Mutating a minibinder against a Band 7 domain-containing protein

A methionine projects from a helix of the target, a Band 7 domain-containing protein from flowering plants (Mesangiospermae), into a cluster of hydrophobic side chains on a 74-residue minibinder. From there, the binder's two helices extend across the target's neighbouring strands. Every structure and binding outcome described here is computed, not measured.

Target sequence: MGQLLCCVQVEQSTVAIRERFGKFDDVLEPGCHCLPWLLGSRIAGHLSLRLQQLDVRCETKTKDNVFVNVVASIQYRALAGKASDAFYKLSNTRLQIQAYVFDVIRASVPKLNLDDVFEQKNDIAKAVEEELEKAMSAYGFEIVQTLIVDIEPDEHVKRAMNEINAAARLRVAANEKAEAEKIIQIKEQKVKPSPSFYQGLGLHVNAKPLSTD

Starting binder sequence: GERERELIRLALKMGELLDERDRLRREREERMRRAEEEGDPERRFRIRREYSRRINRIWSELIKLLRRFIRLAQ

Structure prediction before any mutation:
């Protein structure tokens, strides 16, 4: 609707893909460009060159049989010099990155015990980054940074630990209640009438001292 | 008696560490939200890295406590 002028504006940090008669023609840099529609030119789309971040969550199992959730954060961007590759070759870049991340993580983590996984996060991140860079450079993207953000055991492990803690708190409370009841019973046994109490009633009991033991 | 007291001590310590882990996660989320509002992606990565290191230390200790608990309970 706003195409009464033969000019298109390309935003900063983006490029526009121009086609002529349905065929790739050129990559338009930021700024104003003339687009002669009568000569078969059109904008096929826009491609952002801005840094993008994708978090990928992968569930896997360590060598010592702990189910863990691994969260990787990948920073990537399209290269201006390969913008046609980035625009035409992948329909869903994020799904492609996810697939490679899953592949590397599922190959790496089961070979390691949980503590080894925690210590080798940088090595796992490097392996993911290397595989991603090999795979994604052909499609016109660069991988700027890969970080293993979080590795945590599955929620059922936390739930089991919370149940253990709750049972321990109940046992402590029961032990304190039982100990208080023992103290009450001991005090009740010590509160028995002394011989002076019986003397005050005018009774003389044949009371020899009870054995202390 | 002494075995039971040690089991209870381990279980209570696990609870303390889980509470600390939950606190750290809430702190991380809040700092991440502020960094996103400021539009600073490098700060967001530094926050993630800092808290990941601290939370993983807690989990390493938790798993050690759990394994000791299981061995002692047998």
């Amino acid at each position: 609707m706003g195409q009464l002028l033969c000019c298109v504006q390309v935003e900063q940090s983006t490029v526009a893909i121009r086609e002529r008669f349905g065929k790739f023609d050129d990559v338009l840099e930021p700024g104003c460009h003339c687009l002669p529609w009568l000569l078969g030119s059109r904008i096929a789309g826009h491609l952002s060159l801005r840094l993008q971040q994708l978090d990928v969550r992968c569930e896997t199992k360590t060598k010592d049989n702990v189910f863990v959730n691994v969260v990787a954060s990948i920073q990537y961007r399209a290269l201006a010099g390969k913008a046609s590759d980035a625009f035409y070759k992948l329909s869903n870049t994020r799904l492609q990155i996810q697939a490679y991340v899953f592949d590397v993580i599922r190959a790496s983590v089961p070979k390691l015990n949980l503590d080894d996984v925690f210590e080798q996060k940088n090595d796992i991140a490097k392996a993911v980054e290397e595989e991603l860079e090999k795979a994604m450079s052909a499609y016109g993207f660069e991988i700027v940074q890969t970080l293993i953000v979080d590795i945590e055991p599955d929620e059922h492990v936390k739930r089991a630990m919370n149940e253990i803690n709750a049972a321990a708190r109940l046992r402590v409370a029961a032990n304190e209640k039982a100990e208080a009841e023992k103290i009450i019973q001991i005090k009740e046994q010590k509160v028995k009438p002394s011989p002076s109490f019986y003397q005050g009633l005018g009774l003389h009991v044949n009371a020899k001292p009870l054995s202390t033991d | 008696g002494e075995r039971e007291r040690e089991l209870i001590r381990l279980a209570l310590k696990m609870g303390e560490l889980l509470d600390e882990r939950d606190r750290l996660r809430r702190e991380r989320e809040e700092r991440m939200r502020r960094a996103e509002e400021e539009g600073d992606p490098e700060r967001r990565f530094r926050i993630r890295r800092e808290y990941s290191r601290r939370i993983n230390r807690i989990w390493s200790e938790l798993i050690k406590l759990l394994r000791r608990f299981i061995r002692l309970a047998q």

Each variant is built on and compared with the current lead, initially the starting binder. Mutated residues are always the binder's, and their contact partners are the target's.

1. L62Y enlarges a leucine resting on target M161, and R67A removes a salt bridge to target D64. The pair is predicted to diminish binding sharply. No reliable pose emerges, so crowding by tyrosine and loss of the charge pair are only possible explanations.

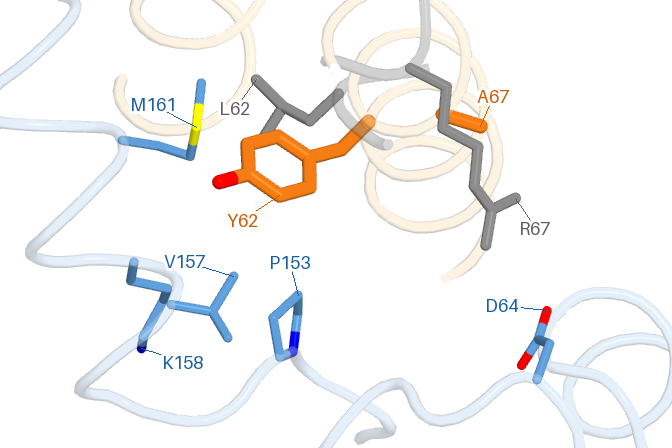
L62Y and R67A near target M161 and D64, with old side chains gray, new ones orange and target residues blue. These views use one predicted model apiece and draw its polar contacts as dashes; a bond that most other predictions lack is treated as absent in the text.

2. A11E and L62V alter contacts with target I164, N165 and M161. Over the strands, F45Y changes a ring lying on S73, Q75 and L147, while R48A removes a salt bridge to D55. Predicted binding is greatly diminished, and the binder cannot be placed with confidence. A charge against hydrophobic I164 may be one cause.

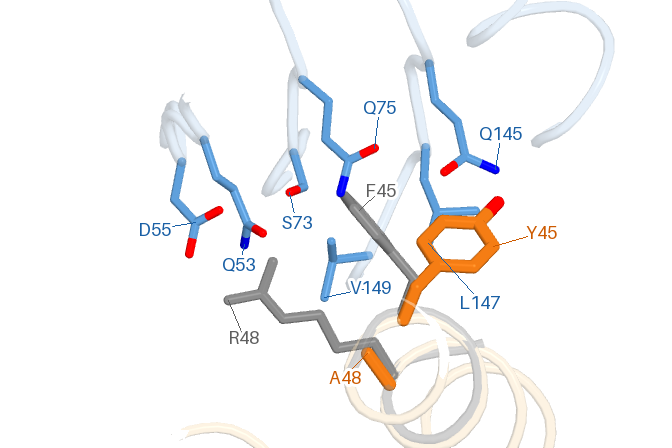
F45Y and R48A near target D55, S73 and L147, with the variant laid onto the earlier pose.

3. E4Q neutralizes the partner of target R171, A11V enlarges a residue against I164, and L18Y and L62Q replace leucines touching M161. This variant is predicted to diminish binding. Binder V11 reaches A167 and A168 and Q62 stays on M161, but Y18 moves to N162 and N165. Lost salt bridges to target R171 and E152 may outweigh the new contacts.

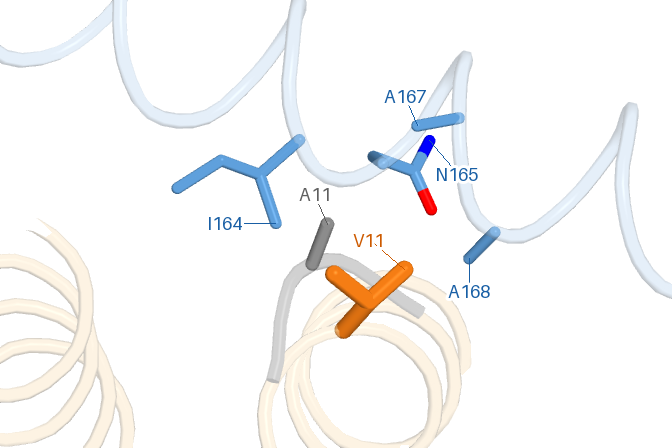
A11V beside target I164, A167 and A168.

4. A11L and F69V resize two residues on target I164, F45M removes the ring on L147, and R48G deletes the side chain paired with D55. Modelled binding diminishes steeply, leaving no trustworthy pose. Disturbing the helical and strand contacts together may leave too little to anchor the binder.

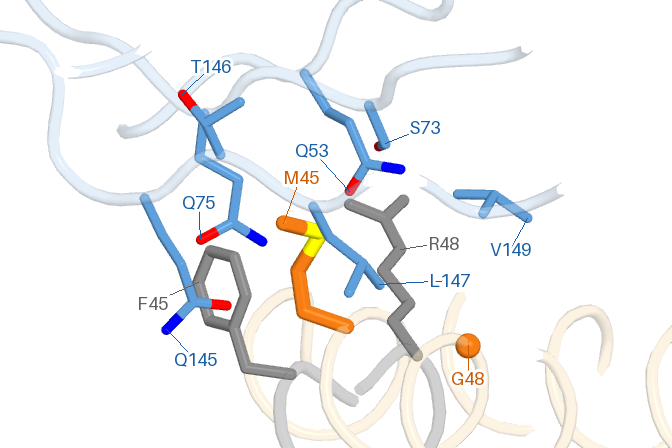
F45M and R48G near target S73, Q75, L147 and V149.

5. L12F enlarges a contact with target A168 and R169, F45Y and R49Y replace residues on L147, and L62V shortens one on M161. The set is predicted to diminish binding. Binder F12 adds V172, but both tyrosines merely graze the target, and binder M14 loses M161 and I164. Looser packing in both regions is a plausible cause.

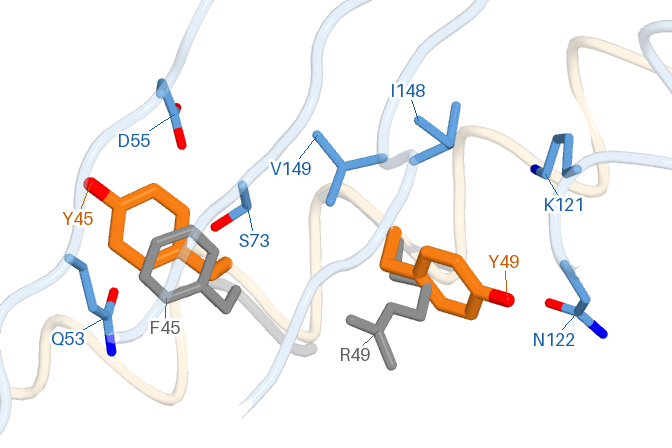
F45Y and R49Y near target Q53, S73, N122 and I148, with the old binder laid onto the new pose.

6. A11K and F45E put charges where alanine meets target I164 and phenylalanine covers L147. They are predicted to diminish binding severely. There is no dependable structure to inspect, but stripping water from charged groups to bury them against hydrocarbon is generally costly and may explain the result.

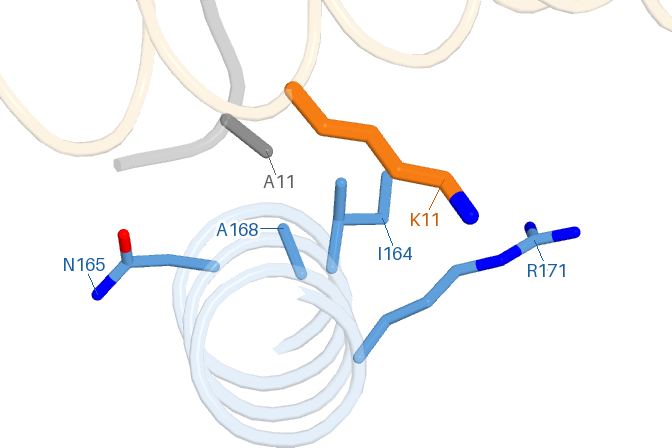
A11K beside target I164, N165, A168 and R171.

7. E4L replaces the glutamate paired with target R171, and I63L reshapes a contact with L114. Predicted binding is essentially unchanged, and neither mutation is kept. Binder L4 lies against R171, while L63 adds F118 and M161. The extra packing may offset lost polar contacts, including the salt bridge from binder D22 to target K158.

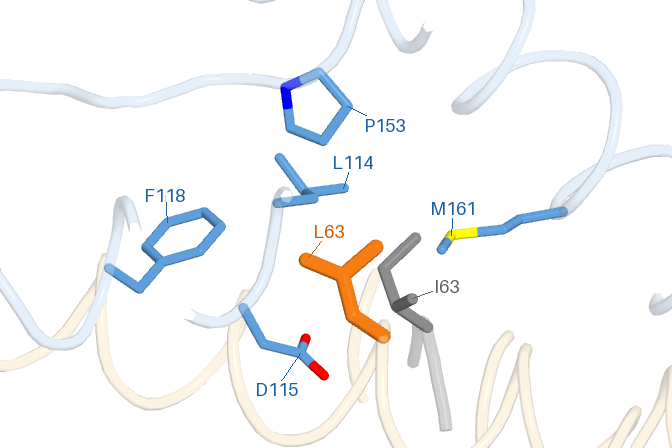
I63L among target L114, F118 and M161.

8. F45W expands the ring on target S73, Q75 and L147, while N56T changes a residue against F118. The pair is predicted to boost binding, and this variant becomes the current lead. Binder W45 also covers Q53, Q145 and T146 and hydrogen bonds to Q145, while T56 adds K121. Tryptophan's broad ring and NH donor probably suit this partly polar surface, although neither mutation is tested alone.

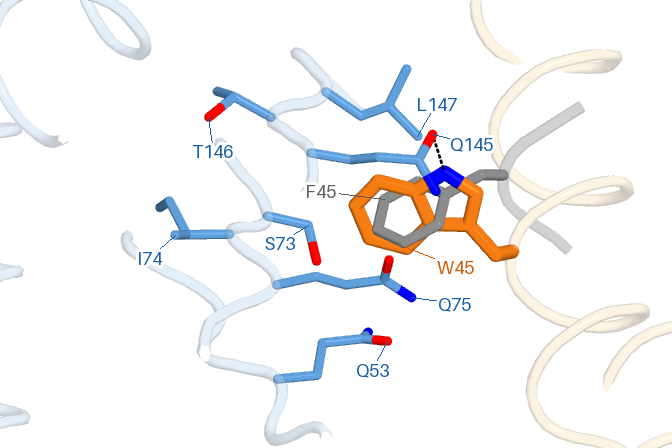
F45W over target Q53, S73, Q75, Q145 and L147.

9. L12I alters a contact with target A168 and R169, R25Y and R28A remove salt bridges to E152 and D150, and R53A trims a residue skimming K121. Together they are predicted to diminish binding. Binder I12 keeps its partners and Y25 hydrogen bonds to D150, but binder R21 also loses E152. A neutral hydrogen bond seems a poor substitute for arginines at this acidic patch.

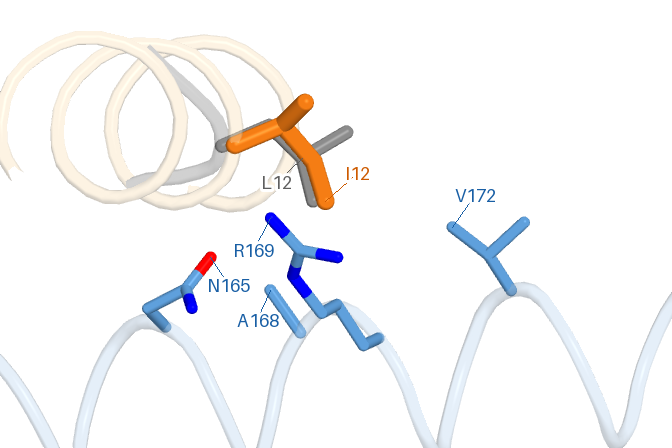
L12I beside target A168 and R169.

10. A11G and F69Y change two residues on target I164, S60I enlarges one that brushes F118 and E119, and R44K swaps one with no lasting contact. The combination is predicted to boost binding, so all four enter the current lead. Binder I60 now rests on F118 and E119, Y69 keeps I164, G11 makes only light contact, and K44 stays free. Better cover of F118 may help, as may binder M14 regaining I164, but the contributions cannot be separated.

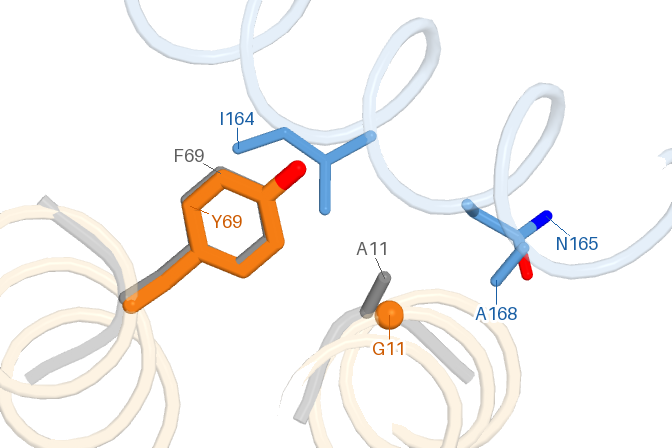
A11G and F69Y near target I164, N165 and A168.

11. I8V shortens a contact with target R171, T56G removes a side chain on F118 and K121, I63L alters one on L114, D115 and F118, and Y69H changes the ring on I164. Predicted binding holds level, and the current lead stays. Binder V8 and H69 keep their partners, while L63 adds M161, perhaps compensating for the packing and hydrogen bond lost at G56.

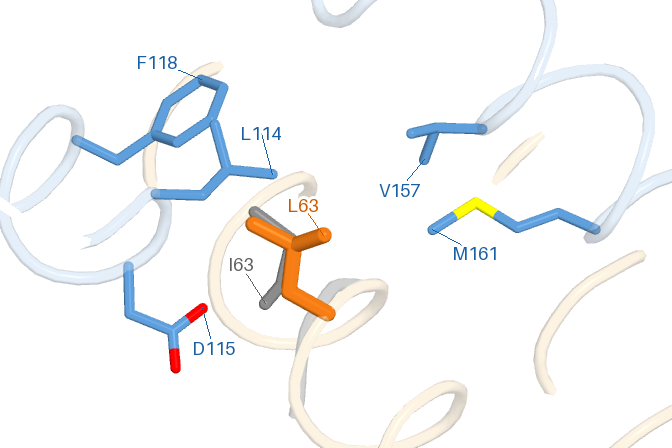
I63L near target L114, D115, F118 and M161.

12. E4L and G15S change residues grazing target R171 and N165, and I60F enlarges one on F118 and E119. S52I removes a hydroxyl from a residue that hydrogen bonds to K121 and the I148 backbone. The variant is predicted to diminish binding greatly. Binder S15 bonds to N165 and F60 reaches L114 and D115, but I52 sits on V149 and D150 without serine's bonds. That loss may be responsible, along with binder M14 and L18 leaving M161.

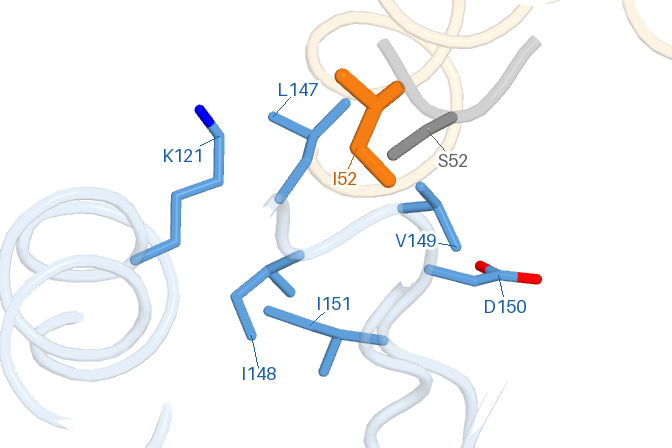
S52I among target K121, I148, V149 and D150.

13. M14Y replaces a methionine on target M161 and I164, and W45Q replaces the tryptophan spanning the strands. Computed binding diminishes sharply. Binder Y14 keeps only M161, and Q45 retains the Q145 hydrogen bond but covers just Q75 and Q145. This suggests that the ring's area matters beyond its hydrogen bond, though M14Y may share the blame.

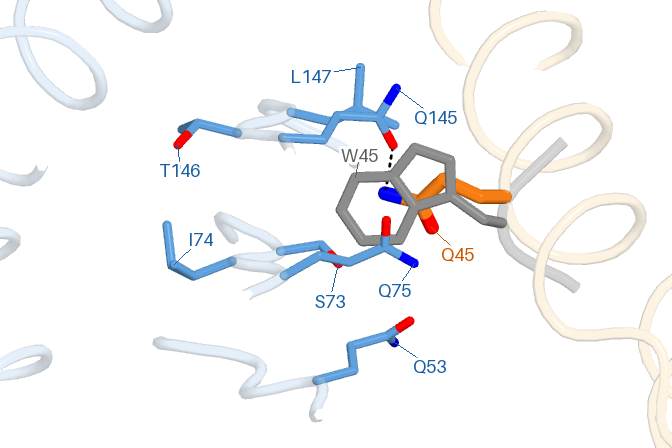
W45Q over target Q53, Q75, Q145 and L147.

14. I8E changes a residue lying along target R171, L62R and L66I replace leucines on M161, and Y69A removes the ring on I164. A large drop in binding is predicted, with no credible pose. Adding charge and removing bulk around M161 and I164 plausibly disrupts the hydrophobic cluster.

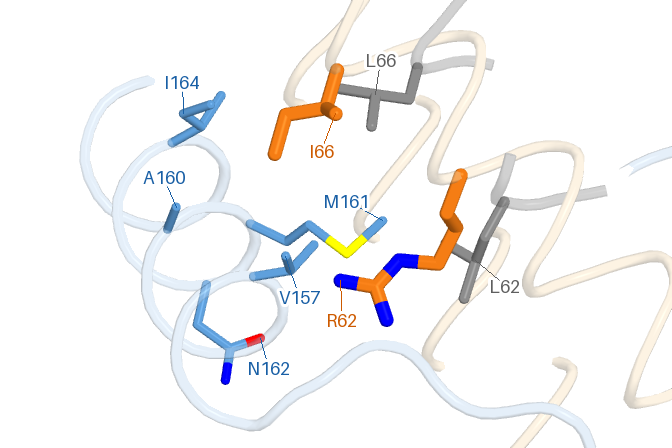
L66I and L62R near target V157, M161 and I164.

15. L7R and D19S alter marginal contacts with target R171 and R169, while L18V and Y69L shrink residues on M161 and I164. Binding is predicted to stay about the same, and nothing is carried forward. Binder L69 keeps I164, but R7 approaches the like-charged R171, S19 has no stable partner, and packing on M161 thins. The contacts do not explain why this costs so little.

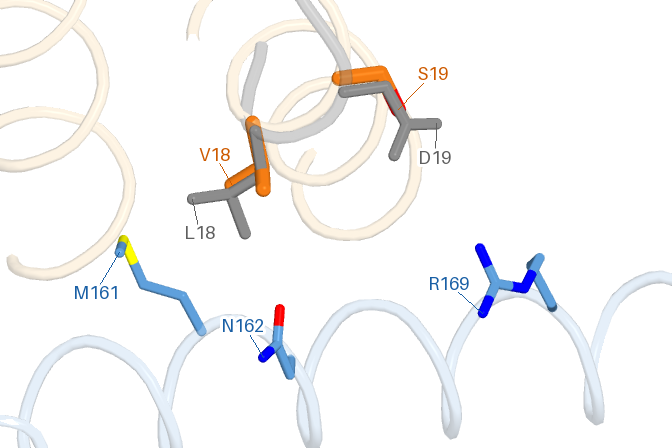
L18V and D19S near target M161, N162 and R169.

16. P41L replaces a proline with no persistent target contact, and I63L again alters the residue on L114, D115 and F118. Predicted binding is effectively unaltered, so the current lead remains. Binder L41 only skims L51, Q53 and Q75, and L63 keeps the same partners, which probably leaves the interface much as it was.

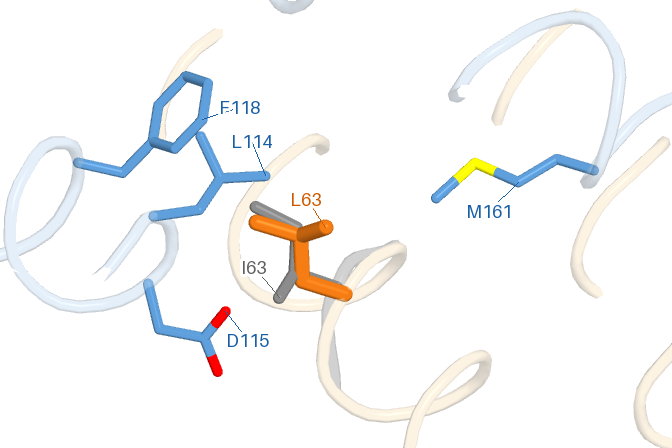
I63L beside target L114, D115 and F118.

17. L12V shortens a contact with target A168 and R169, R48Q and R67N remove salt bridges to D55 and D115, and S52W enlarges the serine bonded to K121 and I148. These mutations are predicted to diminish binding heavily. Binder W52 keeps a bond to the I148 backbone but none to K121, Q48 retains only V149, and V12 and N67 hardly reach the target. Broken polar contacts likely outweigh tryptophan's added packing.

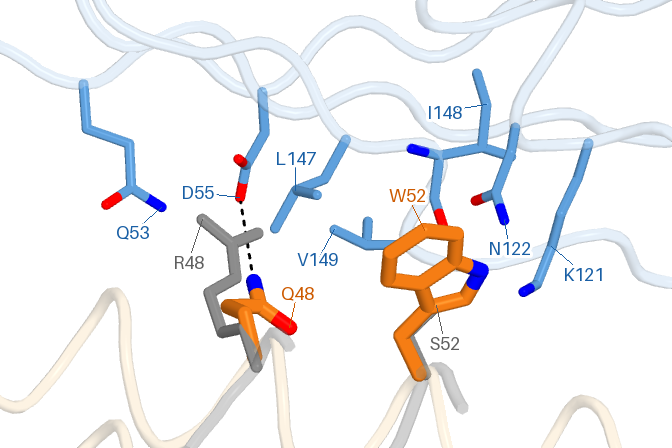
S52W and R48Q near target D55, K121, I148 and V149.

The best design overall is variant 10, which carries A11G, R44K, F45W, N56T, S60I and F69Y. Together these are predicted to boost binding greatly over the starting binder, and the modelled interface is a confident one.

Final binder sequence: GERERELIRLGLKMGELLDERDRLRREREERMRRAEEEGDPERKWRIRREYSRRITRIWIELIKLLRRYIRLAQ

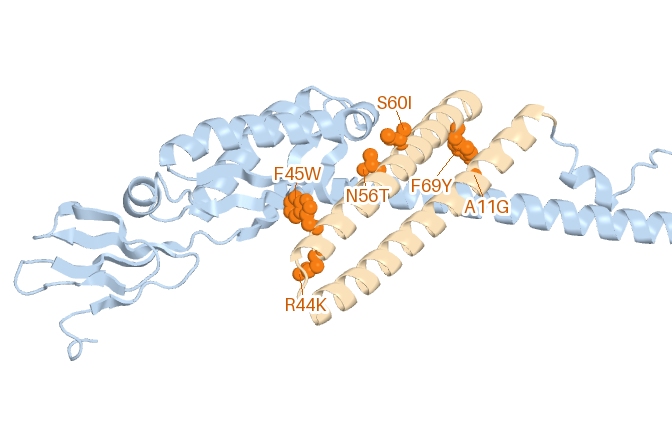
The whole final complex, with the target pale blue, the binder pale orange and side chains that differ from the start as orange spheres.

On the target's strands, the predictions favor a broad ring with polar contacts nearby. Binder W45 covers the surface around target Q75, Q145 and L147, binder R48 pairs with target D55, and a small serine at binder position 52 hydrogen bonds to target K121 and the I148 backbone. Arginines at binder positions 21, 25 and 28 complement the target's acidic D150 and E152.

On the target's helices, they favor hydrophobic cover. Binder M14, L18, W59, L62 and L66 surround target M161, while binder T56, W59, I60 and I63 enclose target F118. Binder position 11 appears best kept as small as glycine or alanine, whereas position 63 accepts leucine and position 69 tolerates several rings or leucine.

Because the mutations come in groups, the cautions are inferences. The predictions argue against charge or bulk at binder position 11, a smaller or charged residue at 45, bulk at 52, replacing the leucine at 62, and removing the arginines that face the target's acidic residues.